# Minibinder design against a bacterial DUF2442 domain-containing protein

Target sequence: MIEIISAKQISEYKIEIIFNDKTKGIVDLKNTIFTDSRNIFKELKDPNKFKKFKIEFDTLSWENGLDLAPEFLYDLLVNSDKSIKIK

Starting binder: QLNLSEFLALVARLKSMSEEERERLVAMIAKHYARKYGVDFEELFDRAMERVESLEPDENAPSYPLSAWMALKIVAKSVVKELQ

Predicted complex (target, then binder):
Amino acid sequence: MIEIISAKQISEYKIEIIFNDKTKGIVDLKNTIFTDSRNIFKELKDPNKFKKFKIEFDTLSWENGLDLAPEFLYDLLVNSDKSIKIK
Amino acid sequence: QLNLSEFLALVARLKSMSEEERERLVAMIAKHYARKYGVDFEELFDRAMERVESLEPDENAPSYPLSAWMALKIVAKSVVKELQ
Repeated sequence: MIEIISAKQISEYKIEIIFNDKTKGIVDLKNTIFTDSRNIFKELKDPNKFKKFKIEFDTLSWENGLDLAPEFLYDLLVNSDKSIKIK
Repeated sequence: QLNLSEFLALVARLKSMSEEERERLVAMIAKHYARKYGVDFEELFDRAMERVESLEPDENAPSYPLSAWMALKIVAKSVVKELQ
């Protein structure tokens, strides 16, 4: 099961994530937030709300109740070709 | 702020999991919420499992990229309120 063990904001919509398989990289969530029509995503267009994320139950979670699936974040990172495996 | 269709789509994802994986996720949130809200773990776990099993899933609304944890949080909080 894919799990998030570390999440650190690098820039306005970019978060550096480490997964439980030691894959590490920067996930760019701008398109995710700005292209989804659901209200729970629209609320996070505000950078002050986007920055208030945490890891909860090994997922990326925001105060407005949005949890993003770890497998989605993993696929987004891997498809970007910017991931590395750490020790 | 999930609407009903989005919630039931996430329930569909929970119900598509193996029973073992679903039990693991429900146990994780039940342990956390039992401690946080001061309710009995086994009562919370049993009721949350039953509630997920009793819900009619709806696959018409897209759930991806939402996490199934959103539905579990809603179910577990509802049970916590009943136990308080």

All structures and binding effects described here are computed, and however plausible they seem, none has been measured.

## 1. A61→V

Introduce A61→V and what you get is an improvement in predicted binding. This binder loop position makes no steady contact with the target as either alanine or valine, so contacts do not explain the gain. The branched side chain may restrict the loop's motion. The variant becomes the working design.

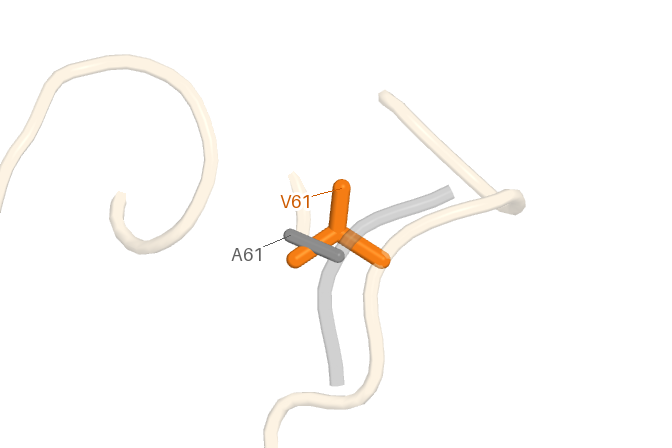
A61→V, with the old side chain in gray and the new in orange; target residues, blue in these close-ups, are too distant to appear here. These views use one predicted model apiece and draw its polar contacts as dashes; the text follows the consensus of the predictions, so the two can differ.

## 2. K73→R

K73→R: predicted binding deteriorates sharply versus the working design, which keeps K73. This helix 4 lysine forms salt bridges with target E56 and D67, hydrogen-bonds to S61 and packs against E56 and F57. Arginine retains both bridges and the F57 contact but loses the rest. The site seems to need lysine's compact tip as well as its charge.

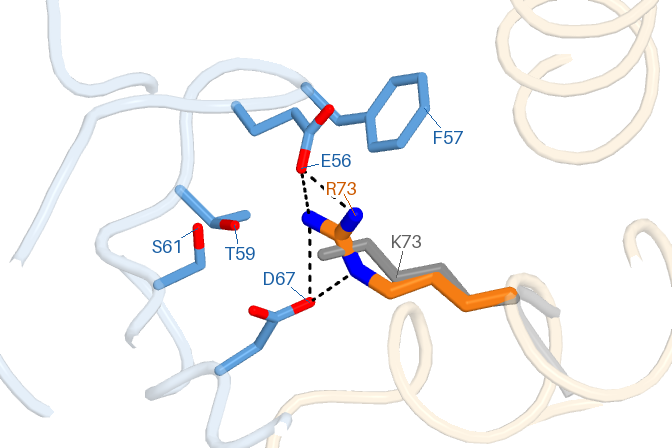
K73→R with target E56, F57, T59, S61 and D67.

## 3. V61→D

In silico, V61→D should greatly lower affinity for the target, so valine stays. The variant has no reliable bound structure. Since V61 has no steady target contact to lose, the cause may be indirect, with a charged side chain disturbing the binder's loop.

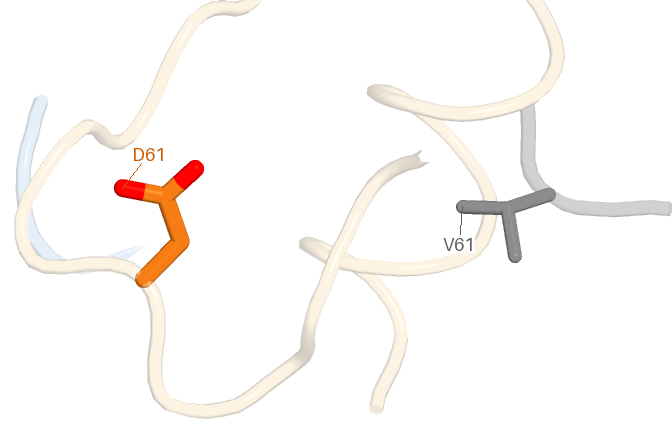
V61→D overlaid on the working design's pose, with no target residue close enough to show.

## 4. M70→H

With M70→H, the binder is predicted to hold the target much less firmly, and the substitution is dropped. M70, in helix 4, lies against target L66 and D67. The histidine variant cannot be placed with confidence, perhaps because a rigid, polar ring fits poorly where a flexible, nonpolar chain sat.

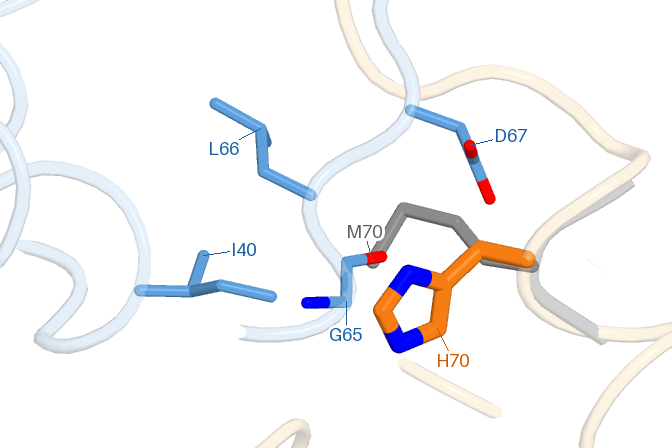
M70→H with target I40, G65, L66 and D67.

## 5. M70→Y

Introduce M70→Y and the result is a steep decline in predicted binding. Again no dependable complex emerges. Tyrosine offers plenty of nonpolar surface, but its ring may be too bulky for methionine's place against target L66 and D67. M70 stays.

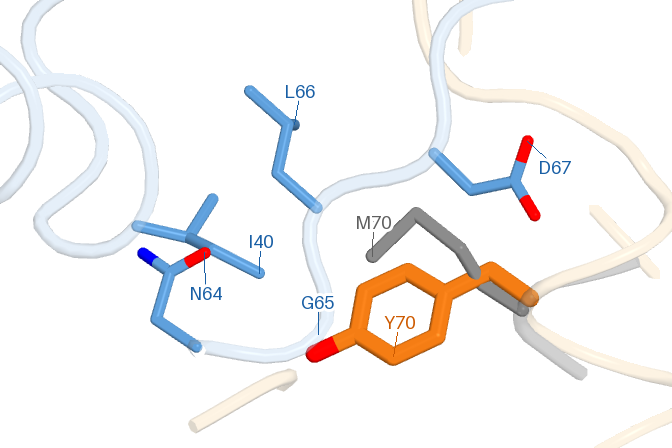
M70→Y with target I40, N64, G65, L66 and D67.

## 6. M70→D

M70→D: modelled binding falls far below that of the working design, and the binding mode is uncertain. Aspartate would remove nonpolar packing on target L66 and bring a negative charge near target D67. Methionine is kept, and all three replacements suggest a need for a pliable, hydrophobic side chain.

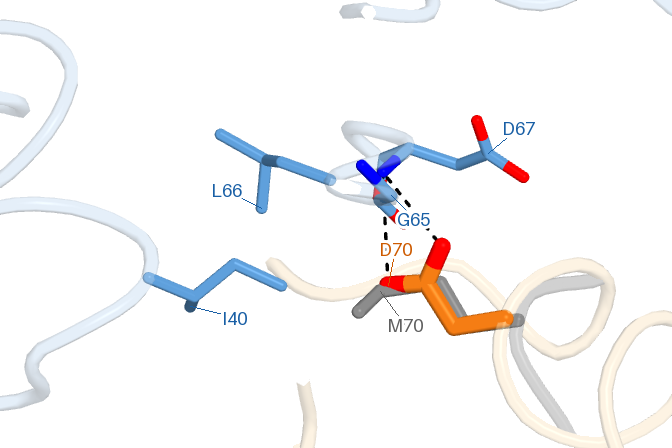
M70→D with target I40, G65, L66 and D67.

## 7. L66→Q

In silico, L66→Q should lower affinity, and it is not adopted. Binder L66, in the loop before helix 4, packs against target R38 and F41. Glutamine keeps F41 and reaches the target's own L66, but loses R38. A polar amide is probably a poor match for this largely nonpolar patch.

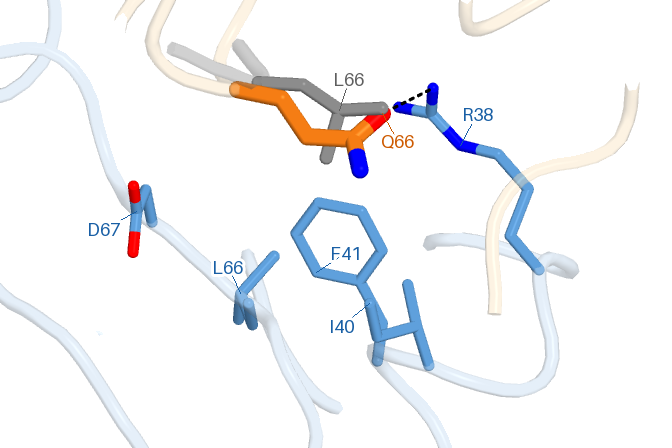
Binder L66→Q with target R38, I40, F41, L66 and D67.

## 8. E6→K

With E6→K, the binder is expected to grip the target far more weakly, so E6 remains. This helix 1 glutamate rests against target R38. Lysine would bring a like charge toward that arginine, and repulsion may be why no credible complex is found.

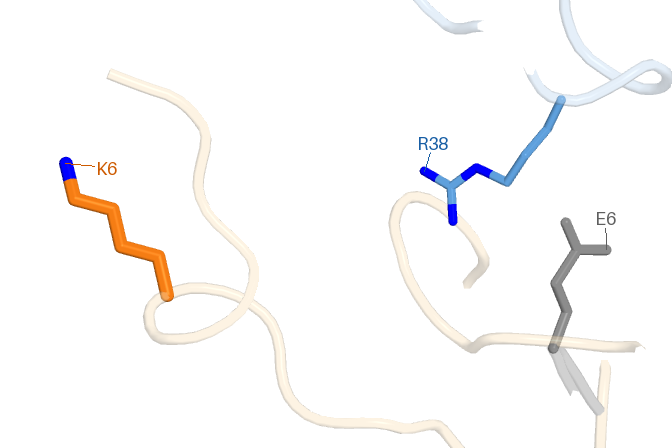
E6→K overlaid on the working design's pose, beside target R38.

## 9. S54→E

Introduce S54→E and there is essentially no shift in predicted binding. Neither serine nor glutamate at this helix 3 position touches the target consistently, so the added charge appears to matter little. The working design keeps S54.

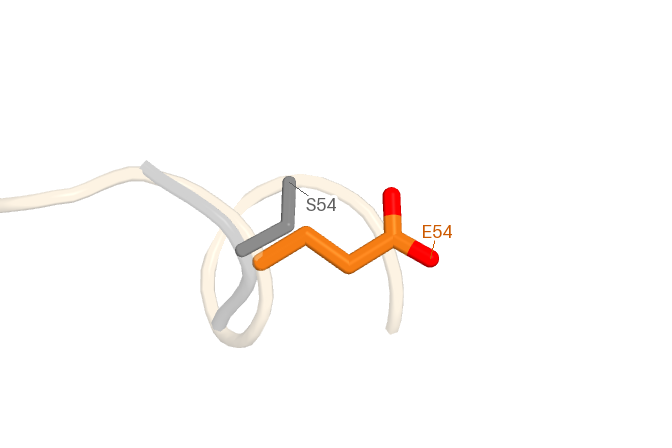
S54→E, with no target residue near enough to be drawn.

## 10. P65→D

P65→D: computed binding deteriorates versus the working design, which retains proline. In the binder's loop, P65 nestles against target F41, L68 and F72 and makes a backbone hydrogen bond with A69. Aspartate keeps that bond and the F72 contact and forms a salt bridge with target R38, but it loses F41 and L68 and sits near the like-charged D36.

Elsewhere, binder S67 gains contact with target T59, while binder R13 loses its salt bridge to E71, E21 its contact with M1, and Y64 its backbone hydrogen bond to R38. The new charge pair apparently cannot make up for these losses.

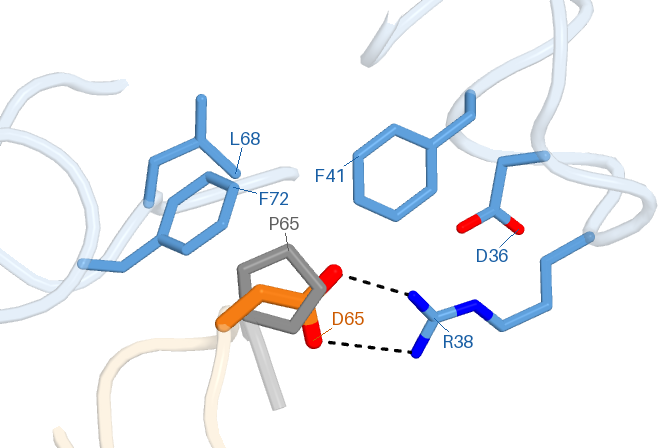
P65→D with target D36, R38, F41, L68 and F72.

## 11. K73→Y

In silico, K73→Y should weaken binding severely, and it is discarded. The variant yields no trustworthy pose. An uncharged ring cannot replace lysine's salt bridges to target E56 and D67. Together with the arginine result, this suggests that both charge and shape matter.

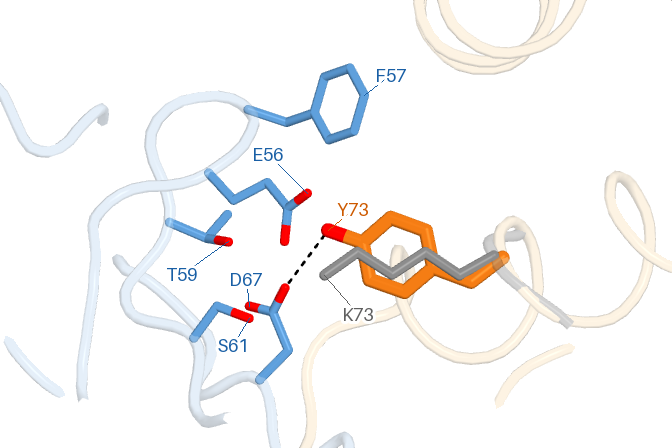
K73→Y with target E56, F57, T59, S61 and D67.

## 12. M28→T

With M28→T, the binder is predicted to hold the target about as firmly. M28, in helix 2, only grazes target F57 and D58, whereas threonine packs against F57. Binder I29, H32 and Y33 already surround that ring, which may be why another contact adds little. M28 is retained.

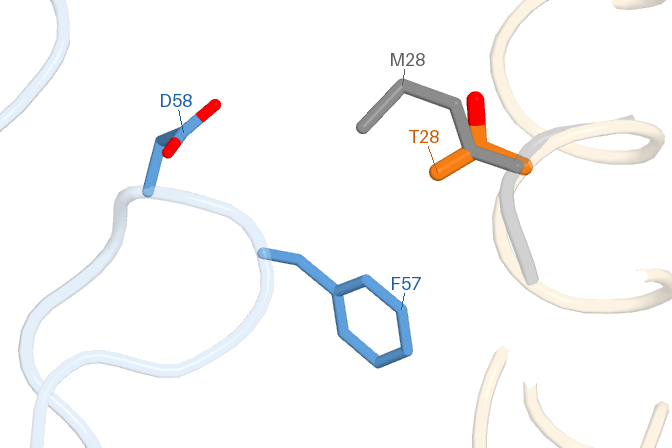
M28→T with target F57 and D58.

## 13. P65→V

Introduce P65→V and predicted binding declines, so P65 stays. Valine preserves the packing on target F41 and F72 and the backbone bond with A69, but misses L68. Binder Y64 gains a hydrogen bond to target D75, yet the binder's R13, E21 and Y64 lose the same contacts as with aspartate. Nonpolar character alone seems insufficient: proline's ring probably also sets the loop's shape.

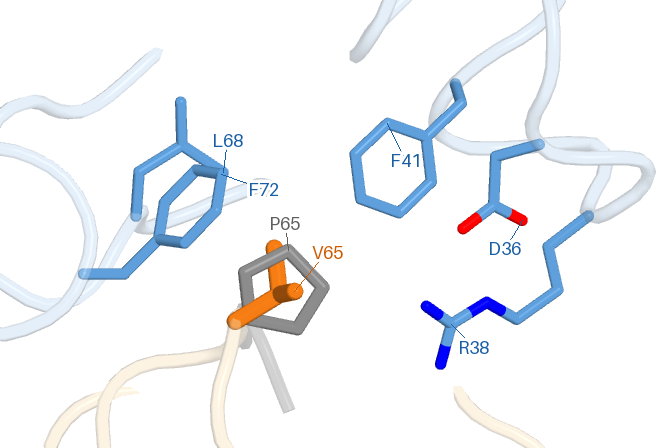
P65→V with target D36, R38, F41, L68 and F72.

## 14. E21→L

E21→L: modelled binding holds roughly steady, and the working design is unchanged. E21, in helix 2, lies against target M1, which leucine only brushes. This contact with the end of the target chain appears to contribute little.

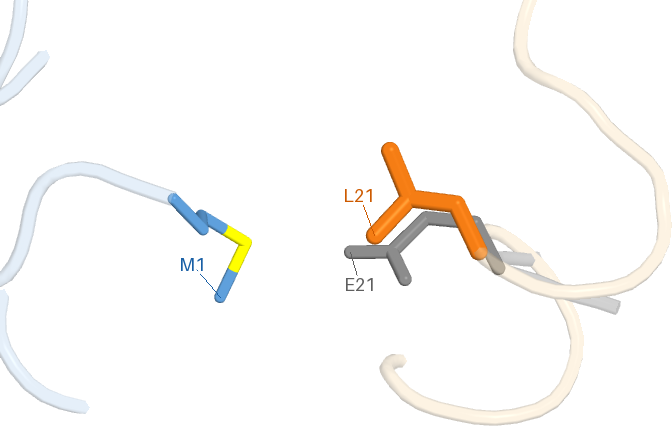
E21→L beside target M1.

## 15. L66→M

In silico, L66→M should raise affinity, and it joins the working design. Methionine keeps leucine's contacts with target R38 and F41 and extends to target L66, although binder E21 loses touch with M1. Glutamine also reached target L66, so reach alone is not the explanation. The likely advantage is covering all three residues with a nonpolar chain.

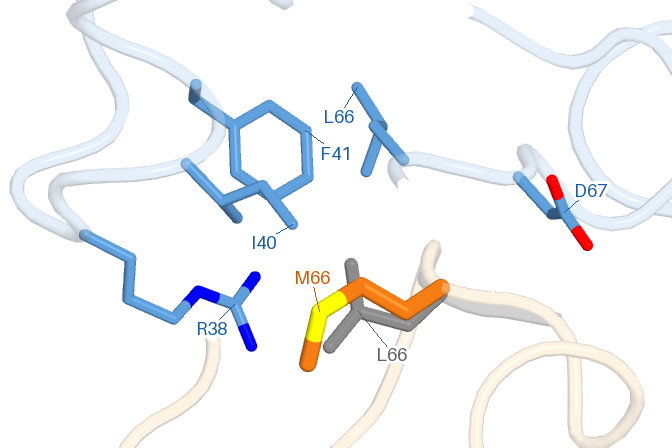
Binder L66→M with target R38, I40, F41, L66 and D67.

## 16. W69→R

With W69→R, the binder is predicted to hold the target more firmly, and the substitution is carried forward. In the working design, this helix 4 tryptophan packs against target F57 and T59. Arginine keeps both, adds P70 and hydrogen-bonds to the F57 backbone, as tryptophan did in the starting binder. Its long stem and polar tip seem to suit this mixed surface.

Helix 2 gains contacts too, with binder E21 and L25 meeting target M1, and M28 meeting F57. Binder K73 gives up its E56 packing and S61 hydrogen bond, so those are not indispensable and may not fully explain the K73→R result.

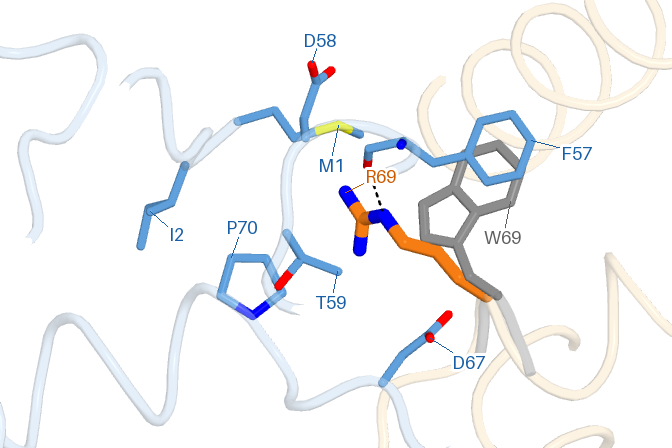
W69→R with target M1, I2, F57, D58, T59, D67 and P70.

## 17. M70→H

Introduce M70→H into the updated working design and predicted binding again drops steeply. This time there is a pose to inspect. Histidine packs against target G65 and hydrogen-bonds to its backbone, and the residue's own backbone bonds to D67. Binder Y64 also gains a hydrogen bond to the target F72 backbone. However, methionine's packing on target L66 and D67 is gone, and the polar contacts seem a poor exchange. M70 is kept.

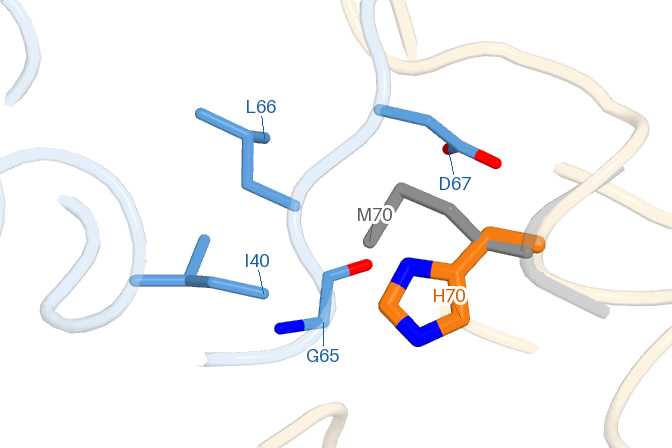
M70→H in the updated design, with target I40, G65, L66 and D67.

## 18. E6→L

E6→L: computed binding stays about level with the working design, which keeps E6. Leucine has no steady target contact, so glutamate's contact with target R38 looks dispensable. The earlier penalty for lysine therefore more likely reflects the added positive charge.

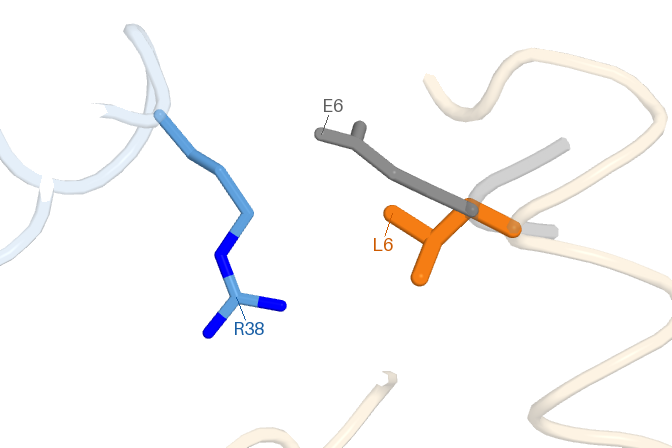
E6→L beside target R38.

## What the predictions favor

The best design carries A61→V/L66→M/W69→R. It has a confidently modelled interface and is predicted to bind far better than the starting binder.

Final binder: QLNLSEFLALVARLKSMSEEERERLVAMIAKHYARKYGVDFEELFDRAMERVESLEPDENVPSYPMSARMALKIVAKSVVKELQ

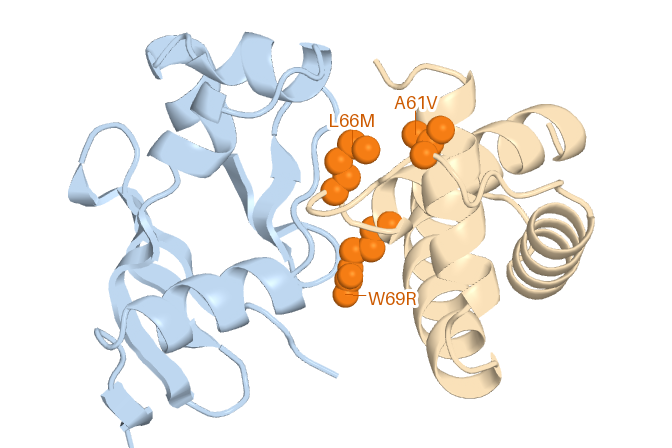
The final complex, with the target in pale blue, the binder in pale orange and the substituted side chains as orange spheres.

The predictions place the heart of the interface in the binder's loop and adjoining helix 4. They favor proline at 65 against target F41, L68 and F72, and flexible, nonpolar methionines at 66 and 70, the first spanning target R38, F41 and L66 and the second resting on L66 and D67. Arginine is preferred over tryptophan at 69, beside target F57, T59 and P70, and lysine at 73, pairing with target E56 and D67. Valine is favored at 61 despite making no steady contact.

Backbone hydrogen bonds from binder P62, Y64, P65 and S67 secure the loop in the model, while helix 2 and Y33 gather around target F57 and binder R13 pairs with E71. The substitutions tried at binder positions 21, 28 and 54 make little predicted difference, as does leucine at 6.

The predictions disfavor rings or a negative charge at 70, aspartate or valine at 65, glutamine at 66, arginine or tyrosine at 73, aspartate at 61, and a positive charge at 6 near target R38. At 65 and 70, new salt bridges or hydrogen bonds do not appear to repay the loss of well-fitted nonpolar packing.